User: The target is a polymerase nucleotidyl transferase domain-containing protein from Cyanobacteriota.

Target sequence: MTRQKLEVILQQVKSKLNELYEEQLESIILYGSQARGEAKMDSDIDILVVLKSAINPYAEIDRTSEFISQLCLDYDAVISRHFISAEAFTTQNSPFLHNIRQEGIVI

Starting antibody Fv, numbered sequentially along each chain: VH: QVQLVQSGAEVKKPGASVKVSCKASGYTSTFDSMHWVRQAPGQGLEWMGRIIPGDGDTKYAPRLQDRVTMTRDTSTSTVYMELSSLRSEDTAVYYCARVPLFGNPEYWGQGTTVTVSS VL: DVVMTQSPLSLPVTLGQPASISCKSSQSLGEGKPLMSLHWFQQRPGQSPRRLIYKISNRDSGVPDRFSGSGSGTDFTLKISRVEAEDVGVYYCMQHTINLYTFGQGTRLEIK

Computed backbone of the complex, before any changes:
């Protein structure tokens, strides 16, 4: 996808997540091929949502499913999101989180 | 190519406020951030905070958050940094910098000297 | 808060010789917010700072390939393979977490 299309999608993701989570939203991090500048026309948009408090990540996926699905349909895109608490993002040592810390872009 | 032009030098008394402007010319993205960094005479760089002009989102350095406010005027492509309750230790050159969302070049303003003296 | 410690603070170098600058974060895994990225800046005498390296190892546009960055965890290095006269100035590392951006104290590079 074009850089302009990516930015439009990211703006809507950021706006909606701020609305849903308000002060509980710590940050939104773009990662993967889009963040590395290696994206192809059909590359996924990979988002890590960092929340201040401990939460059930599966519940947050369900909570955002309608919104994300609508964006995917509207823009003919694939948006993947993962949720993590700020504490877990700070303390956990997985290859997944290591890569995000190195290459991620806070939006 | 982006250029950042800052407002001119200021001389202020302790307790006053100063508002420095930074105007961008050229193309900018809605997700680019504008950072403010200051440098006291003979000292290193100190990050003050940043604003994302597209939505006005701000983050401030904890040491300054009670005294600093960053705003923008999208119609003129200008961001502002206001520092209140000035002290002599606020004497510095104040820089703005545009940081792109992706790995494009970072651009810096020319700096604005603020002198705080009695 | 996170402290970025540079070494050396003063670095006299003979023209054409390599230079190496270390930057260490006080934050280890399991302490405070993790390092999101690390950048390197150059400030020539009388000039504004300029970013040289972003995200540890990526050169900004127009930066000569004699500059390289590396590192991981809490330890990061800027290398200049062959120092030139125009390289005189102060070099800063800067790290950021999600909410906080912190410069190192700077390394003054001088020609001997």

Model: All structures and binding outcomes discussed here are computed predictions rather than measurements.

User: What does heavy-chain F102M do together with light-chain I98H?

Model: Heavy-chain Phe102 rests against target Arg3, Leu6, Leu30 and Ile105, and light-chain Ile98 against target Ser27 and Phe89. The pair is expected to hurt badly, and the variant cannot be placed reliably on the target. Losing an aromatic ring from a largely hydrophobic patch is a plausible cause, though either mutation could contribute. The starting design remains the current lead.

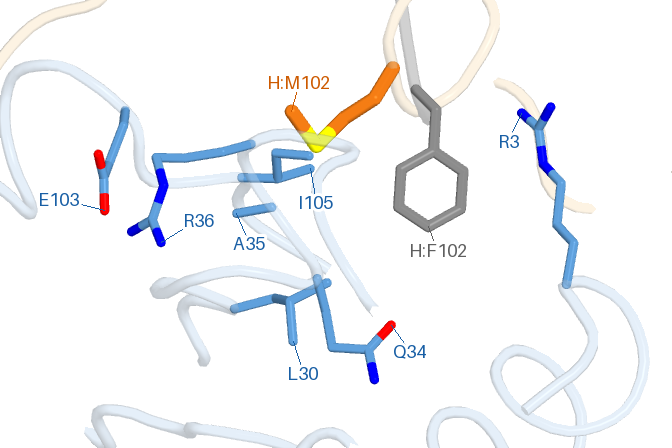
Heavy-chain F102M is overlaid on the earlier pose, with the old side chain gray, the new one orange and target residues, including Arg3, Leu30 and Ile105, blue. Each close-up shows one of several predicted models, with close polar atoms joined by dashes; some don't hold up in repeat predictions, and the text doesn't count them.

User: How about light-chain I98Y alone?

Model: Replacing the isoleucine beside target Ser27 and Phe89 is expected to make little difference, so it is not kept. Tyrosine preserves those contacts and reaches target Glu26, while light-chain Leu29 meets target Arg101. The site seems to accept a larger side chain without rewarding it.

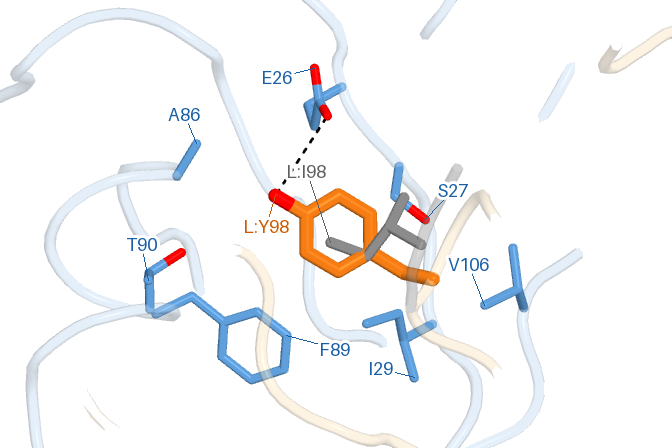
Light-chain I98Y is shown with target Glu26, Ser27 and Phe89.

User: What happens with light-chain S37T?

Model: Ser37 only grazes target Arg101 and Gln102. Predicted binding is about the same, and the current lead stands. Threonine makes no lasting contact, and light-chain Lys55 loses its hydrogen bond to the backbone of target Glu103, apparently at little cost.

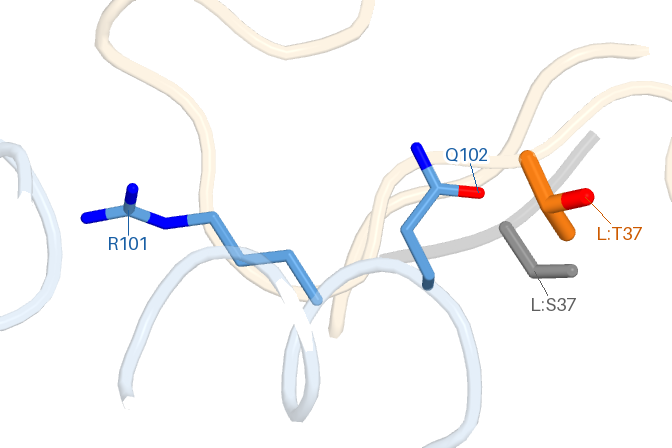
Light-chain S37T appears beside target Arg101 and Gln102.

User: And heavy-chain N104D with light-chain E31N?

Model: Heavy-chain Asn104 has no stable contact with the target, and light-chain Glu31 just brushes target Thr90. The combination is expected to be neutral and is set aside. Heavy-chain Asp104 forms a salt bridge with target Arg3, light-chain Lys55 gains contact with target Ile105, and light-chain Asn31 has no steady partner. These contacts do not explain why no benefit follows.

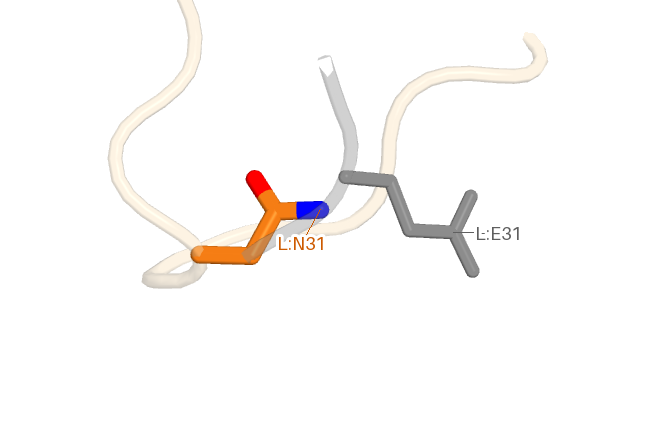
Light-chain E31N is shown with the old binder overlaid on the new pose and no target residue close enough to draw.

User: What about heavy-chain D55P?

Model: Asp55, in CDR-H2, forms a salt bridge with target Lys14. Proline is expected to hurt severely, leaving no dependable binding arrangement, so aspartate stays. The likely reasons are the missing negative charge and the constraint that proline puts on the loop's backbone.

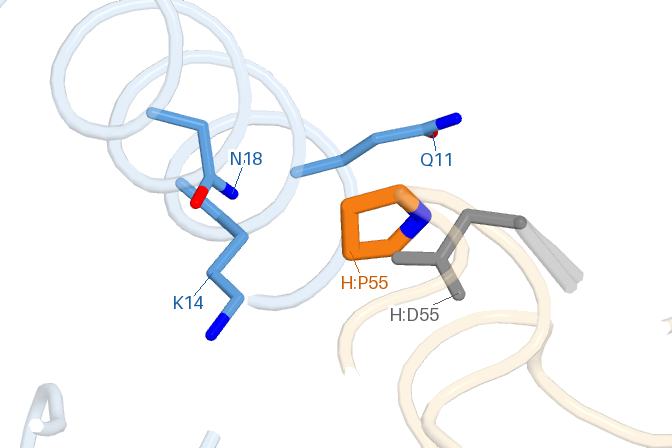
Heavy-chain D55P is drawn with target Gln11, Lys14 and Asn18.

User: How does heavy-chain D55L/D57E fare?

Model: Both aspartates pair with the positive charge of target Lys14. This variant is expected to hurt and is dropped. Its placement is uncertain, but leucine removes a charge and glutamate holds the other farther from the backbone, so either could disturb the pairing.

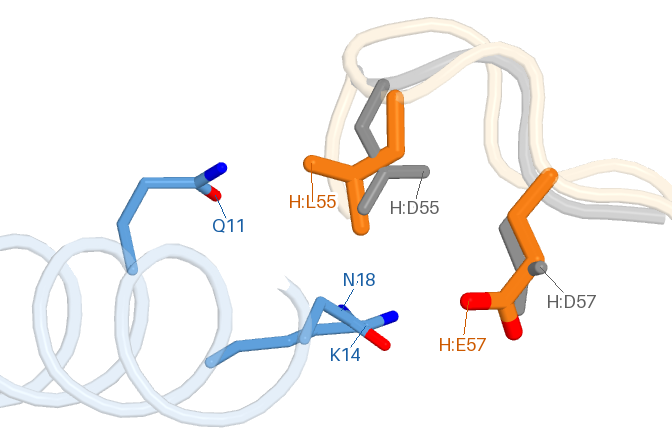
Heavy-chain D55L/D57E is overlaid on the earlier pose near target Gln11, Lys14 and Asn18.

User: What does heavy-chain F31M do?

Model: Phe31, in CDR-H1, lies against target Glu7, Leu10 and Gln11 on a helix, and also against target Ile107. The mutation is expected to help, and this variant becomes the current lead. Methionine keeps the helix contacts but lets go of Ile107, while heavy-chain Thr30 gains a hydrogen bond to target Gln11. A slimmer, flexible nonpolar side chain may let the loop settle better against the helix.

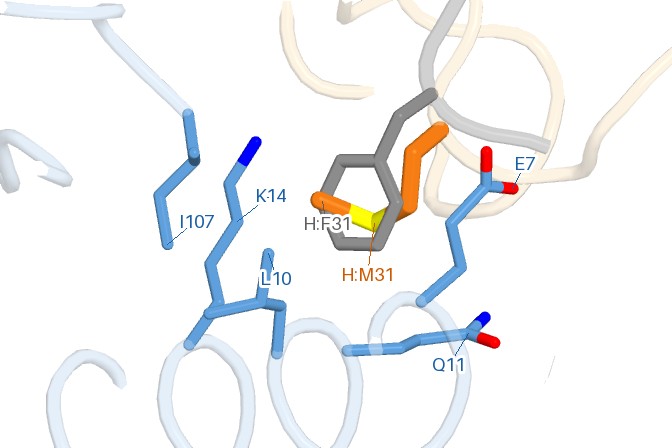
Heavy-chain F31M is shown among target Glu7, Leu10, Gln11 and Ile107.

User: And heavy-chain M31Q at that same position?

Model: Met31 touches target Glu7, Leu10 and Gln11. Glutamine is expected to hurt greatly, with no trustworthy bound structure, and methionine is retained. The two are similar in length, which suggests that nonpolar character matters here: an amide is costly to bury without suitable hydrogen-bond partners.

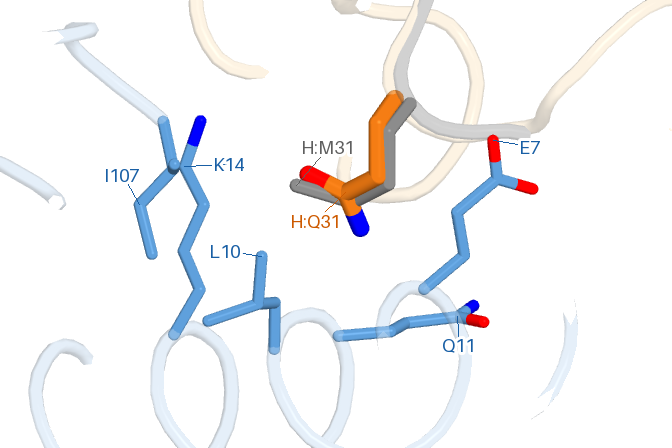
Heavy-chain M31Q appears with target Glu7, Leu10 and Gln11.

User: What comes of light-chain L29P/G32Y?

Model: In CDR-L1, Leu29 skims target Asn93 and Gly32 skims target Thr90. Together the mutations are expected to help, and both join the current lead. Pro29 has no persistent contact and Tyr32 meets Thr90 only lightly, so the contacts do not account for the gain. Adding proline and removing glycine might stiffen the loop in a useful shape, but neither can be credited alone.

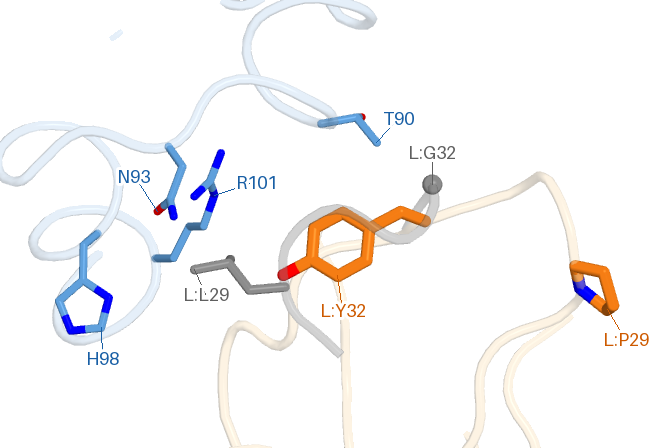
Light-chain L29P/G32Y is drawn with target Thr90, Asn93, His98 and Arg101.

User: How about heavy-chain T30N?

Model: In the current lead, Thr30 makes only glancing contact with target Glu7 and Gln11. No real change is expected, so threonine stays. Asparagine brushes the same residues, suggesting that either small polar side chain serves at this edge.

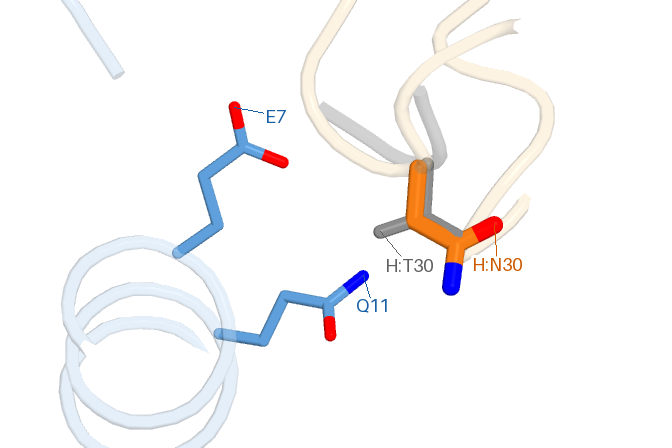
Heavy-chain T30N is shown next to target Glu7 and Gln11.

User: What about heavy-chain M31I with light-chain M36Q?

Model: Heavy-chain Met31 now touches target Glu7 and Gln11, while light-chain Met36 nestles among target Ile29, Phe89, Arg101 and Gly104. Changing both is expected to hurt badly, and neither mutation is kept. No clear binding position emerges. Branched isoleucine may fit the helix poorly, or glutamine may be too polar beside target Phe89, but their effects cannot be separated.

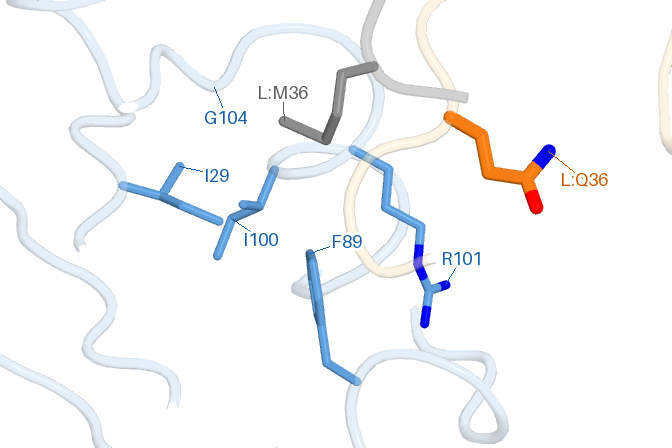
Light-chain M36Q appears among target Ile29, Phe89, Arg101 and Gly104.

User: And heavy-chain F102Y with light-chain M36T?

Model: Heavy-chain Phe102 sits against target Arg3, Leu6, Leu30 and Ile105, and light-chain Met36 occupies the patch around target Phe89. This pair is expected to hurt severely, so the current lead holds. The modelled complex is too uncertain to read. Each mutation brings a hydroxyl to a site that held a nonpolar side chain, and threonine also has less reach, so either could be responsible.

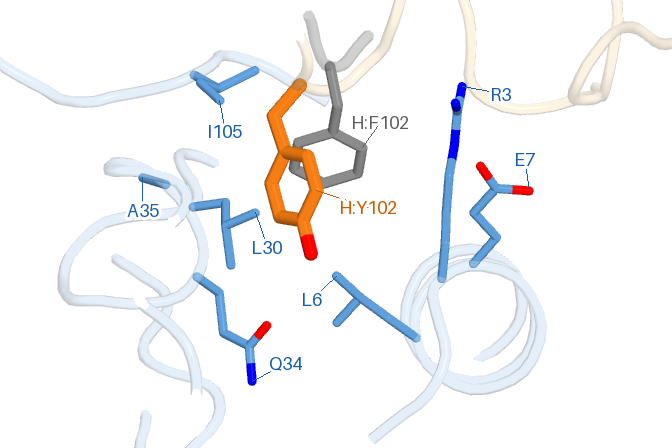
Heavy-chain F102Y is shown with target Arg3, Leu6, Leu30 and Ile105.

User: What does heavy-chain G54F do?

Model: Gly54, in CDR-H2, scarcely reaches target Gln11. Phenylalanine is expected to help and is carried into the current lead. Its ring lies against Gln11, and heavy-chain Asp55 now presses against target Lys14, although heavy-chain Met31 loses contact with target Glu7. The ring probably covers helix surface that glycine leaves open.

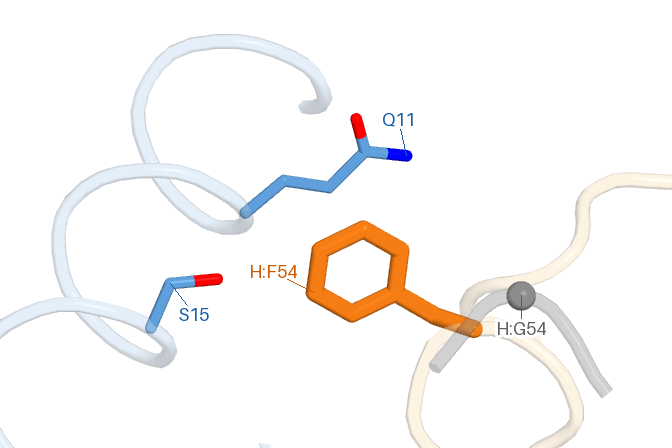
Heavy-chain G54F is drawn beside target Gln11 and Ser15.

User: How does light-chain L35I compare?

Model: Leu35 has only marginal contact with target Arg101. The swap is expected neither to help nor to hurt, and leucine remains. Isoleucine touches Arg101 just as faintly, so side-chain branching probably matters little here.

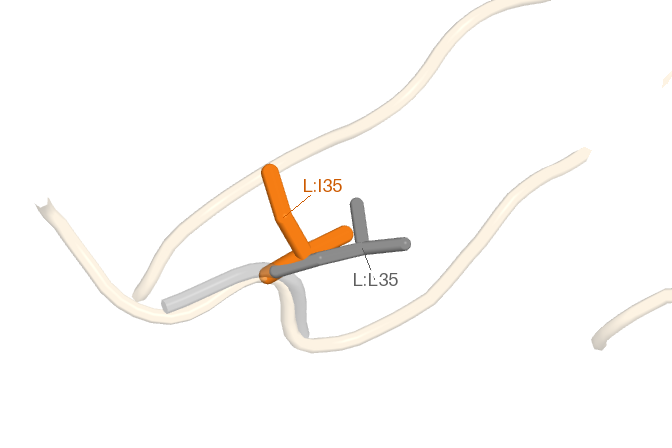
Light-chain L35I is shown with no target residue near enough to draw.

User: What happens with light-chain K55F?

Model: Lys55, in CDR-L2, hydrogen-bonds to the backbone of target Glu103. The mutation is expected to hurt a great deal and is left out. Phenylalanine finds no steady partner, and contacts shift elsewhere. Heavy-chain Phe102 trades target Ile105 for Gln34, and heavy-chain Ile52 meets target Ile107. Heavy-chain Asp57 no longer presses against target Lys14, nor light-chain Met36 against target Gly104. Since light-chain S37T loses the same hydrogen bond with little effect, this wider rearrangement is the likelier cause.

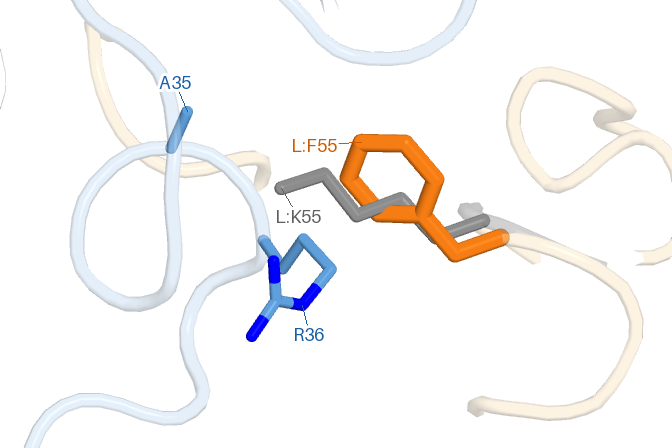
Light-chain K55F appears near target Ala35 and Arg36, with the old binder overlaid on the new pose.

User: And heavy-chain D57R?

Model: Asp57 lies against target Lys14 and forms a salt bridge with it. Arginine is expected to hurt badly, with no credible placement on the target, so aspartate is kept. Putting a bulky positive group here probably turns attraction to the lysine into repulsion.

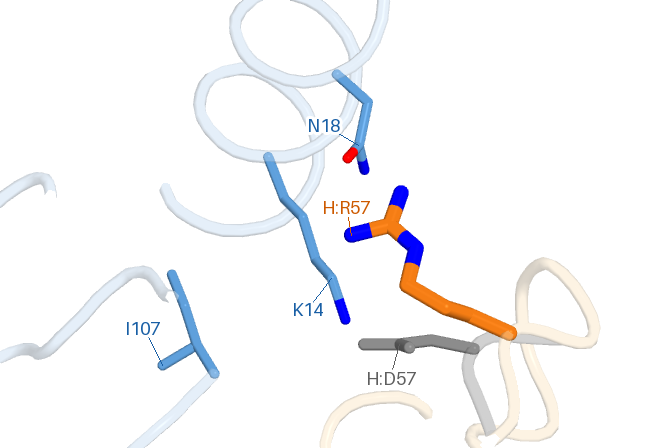
Heavy-chain D57R is overlaid on the earlier pose near target Lys14, Asn18 and Ile107.

User: Which design comes out best overall?

Model: The best carries heavy-chain F31M/G54F and light-chain L29P/G32Y. It is predicted to bind far better than the start, with moderate confidence in the modelled interface.

Final sequence: VH: QVQLVQSGAEVKKPGASVKVSCKASGYTSTMDSMHWVRQAPGQGLEWMGRIIPFDGDTKYAPRLQDRVTMTRDTSTSTVYMELSSLRSEDTAVYYCARVPLFGNPEYWGQGTTVTVSS VL: DVVMTQSPLSLPVTLGQPASISCKSSQSPGEYKPLMSLHWFQQRPGQSPRRLIYKISNRDSGVPDRFSGSGSGTDFTLKISRVEAEDVGVYYCMQHTINLYTFGQGTRLEIK

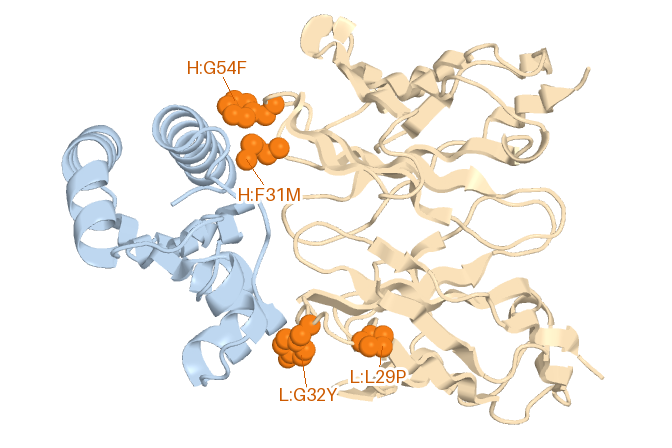
The whole final complex shows the target in pale blue and the binder in pale orange, with side chains that differ from the start as orange spheres.

User: What does this target want from a binder?

Model: Along the target helix bearing Gln11 and Lys14, the predictions favor nonpolar contact beside negative charge. That means flexible methionine at heavy-chain 31 and an aromatic ring at heavy-chain 54 against Gln11, with aspartates at heavy-chain 55 and 57 pairing with Lys14.

They also favor keeping heavy-chain Phe102 against target Leu6, Leu30 and Ile105, and light-chain Met36 against target Phe89, although the evidence for both comes from paired mutations. Light-chain Pro29 and Tyr32 are favored together, with the tyrosine resting on target Thr90 in the final model, and lysine is preferred to phenylalanine at light-chain 55. Heavy-chain Ser29 and Leu101 and light-chain Pro34 and Asn99 also contact the target, but no variant probes them.

The predictions argue against a polar amide at heavy-chain 31, proline at heavy-chain 55 and positive charge facing target Lys14. Conservative swaps at the rim are expected to change little, and an added contact does not by itself mean better predicted binding.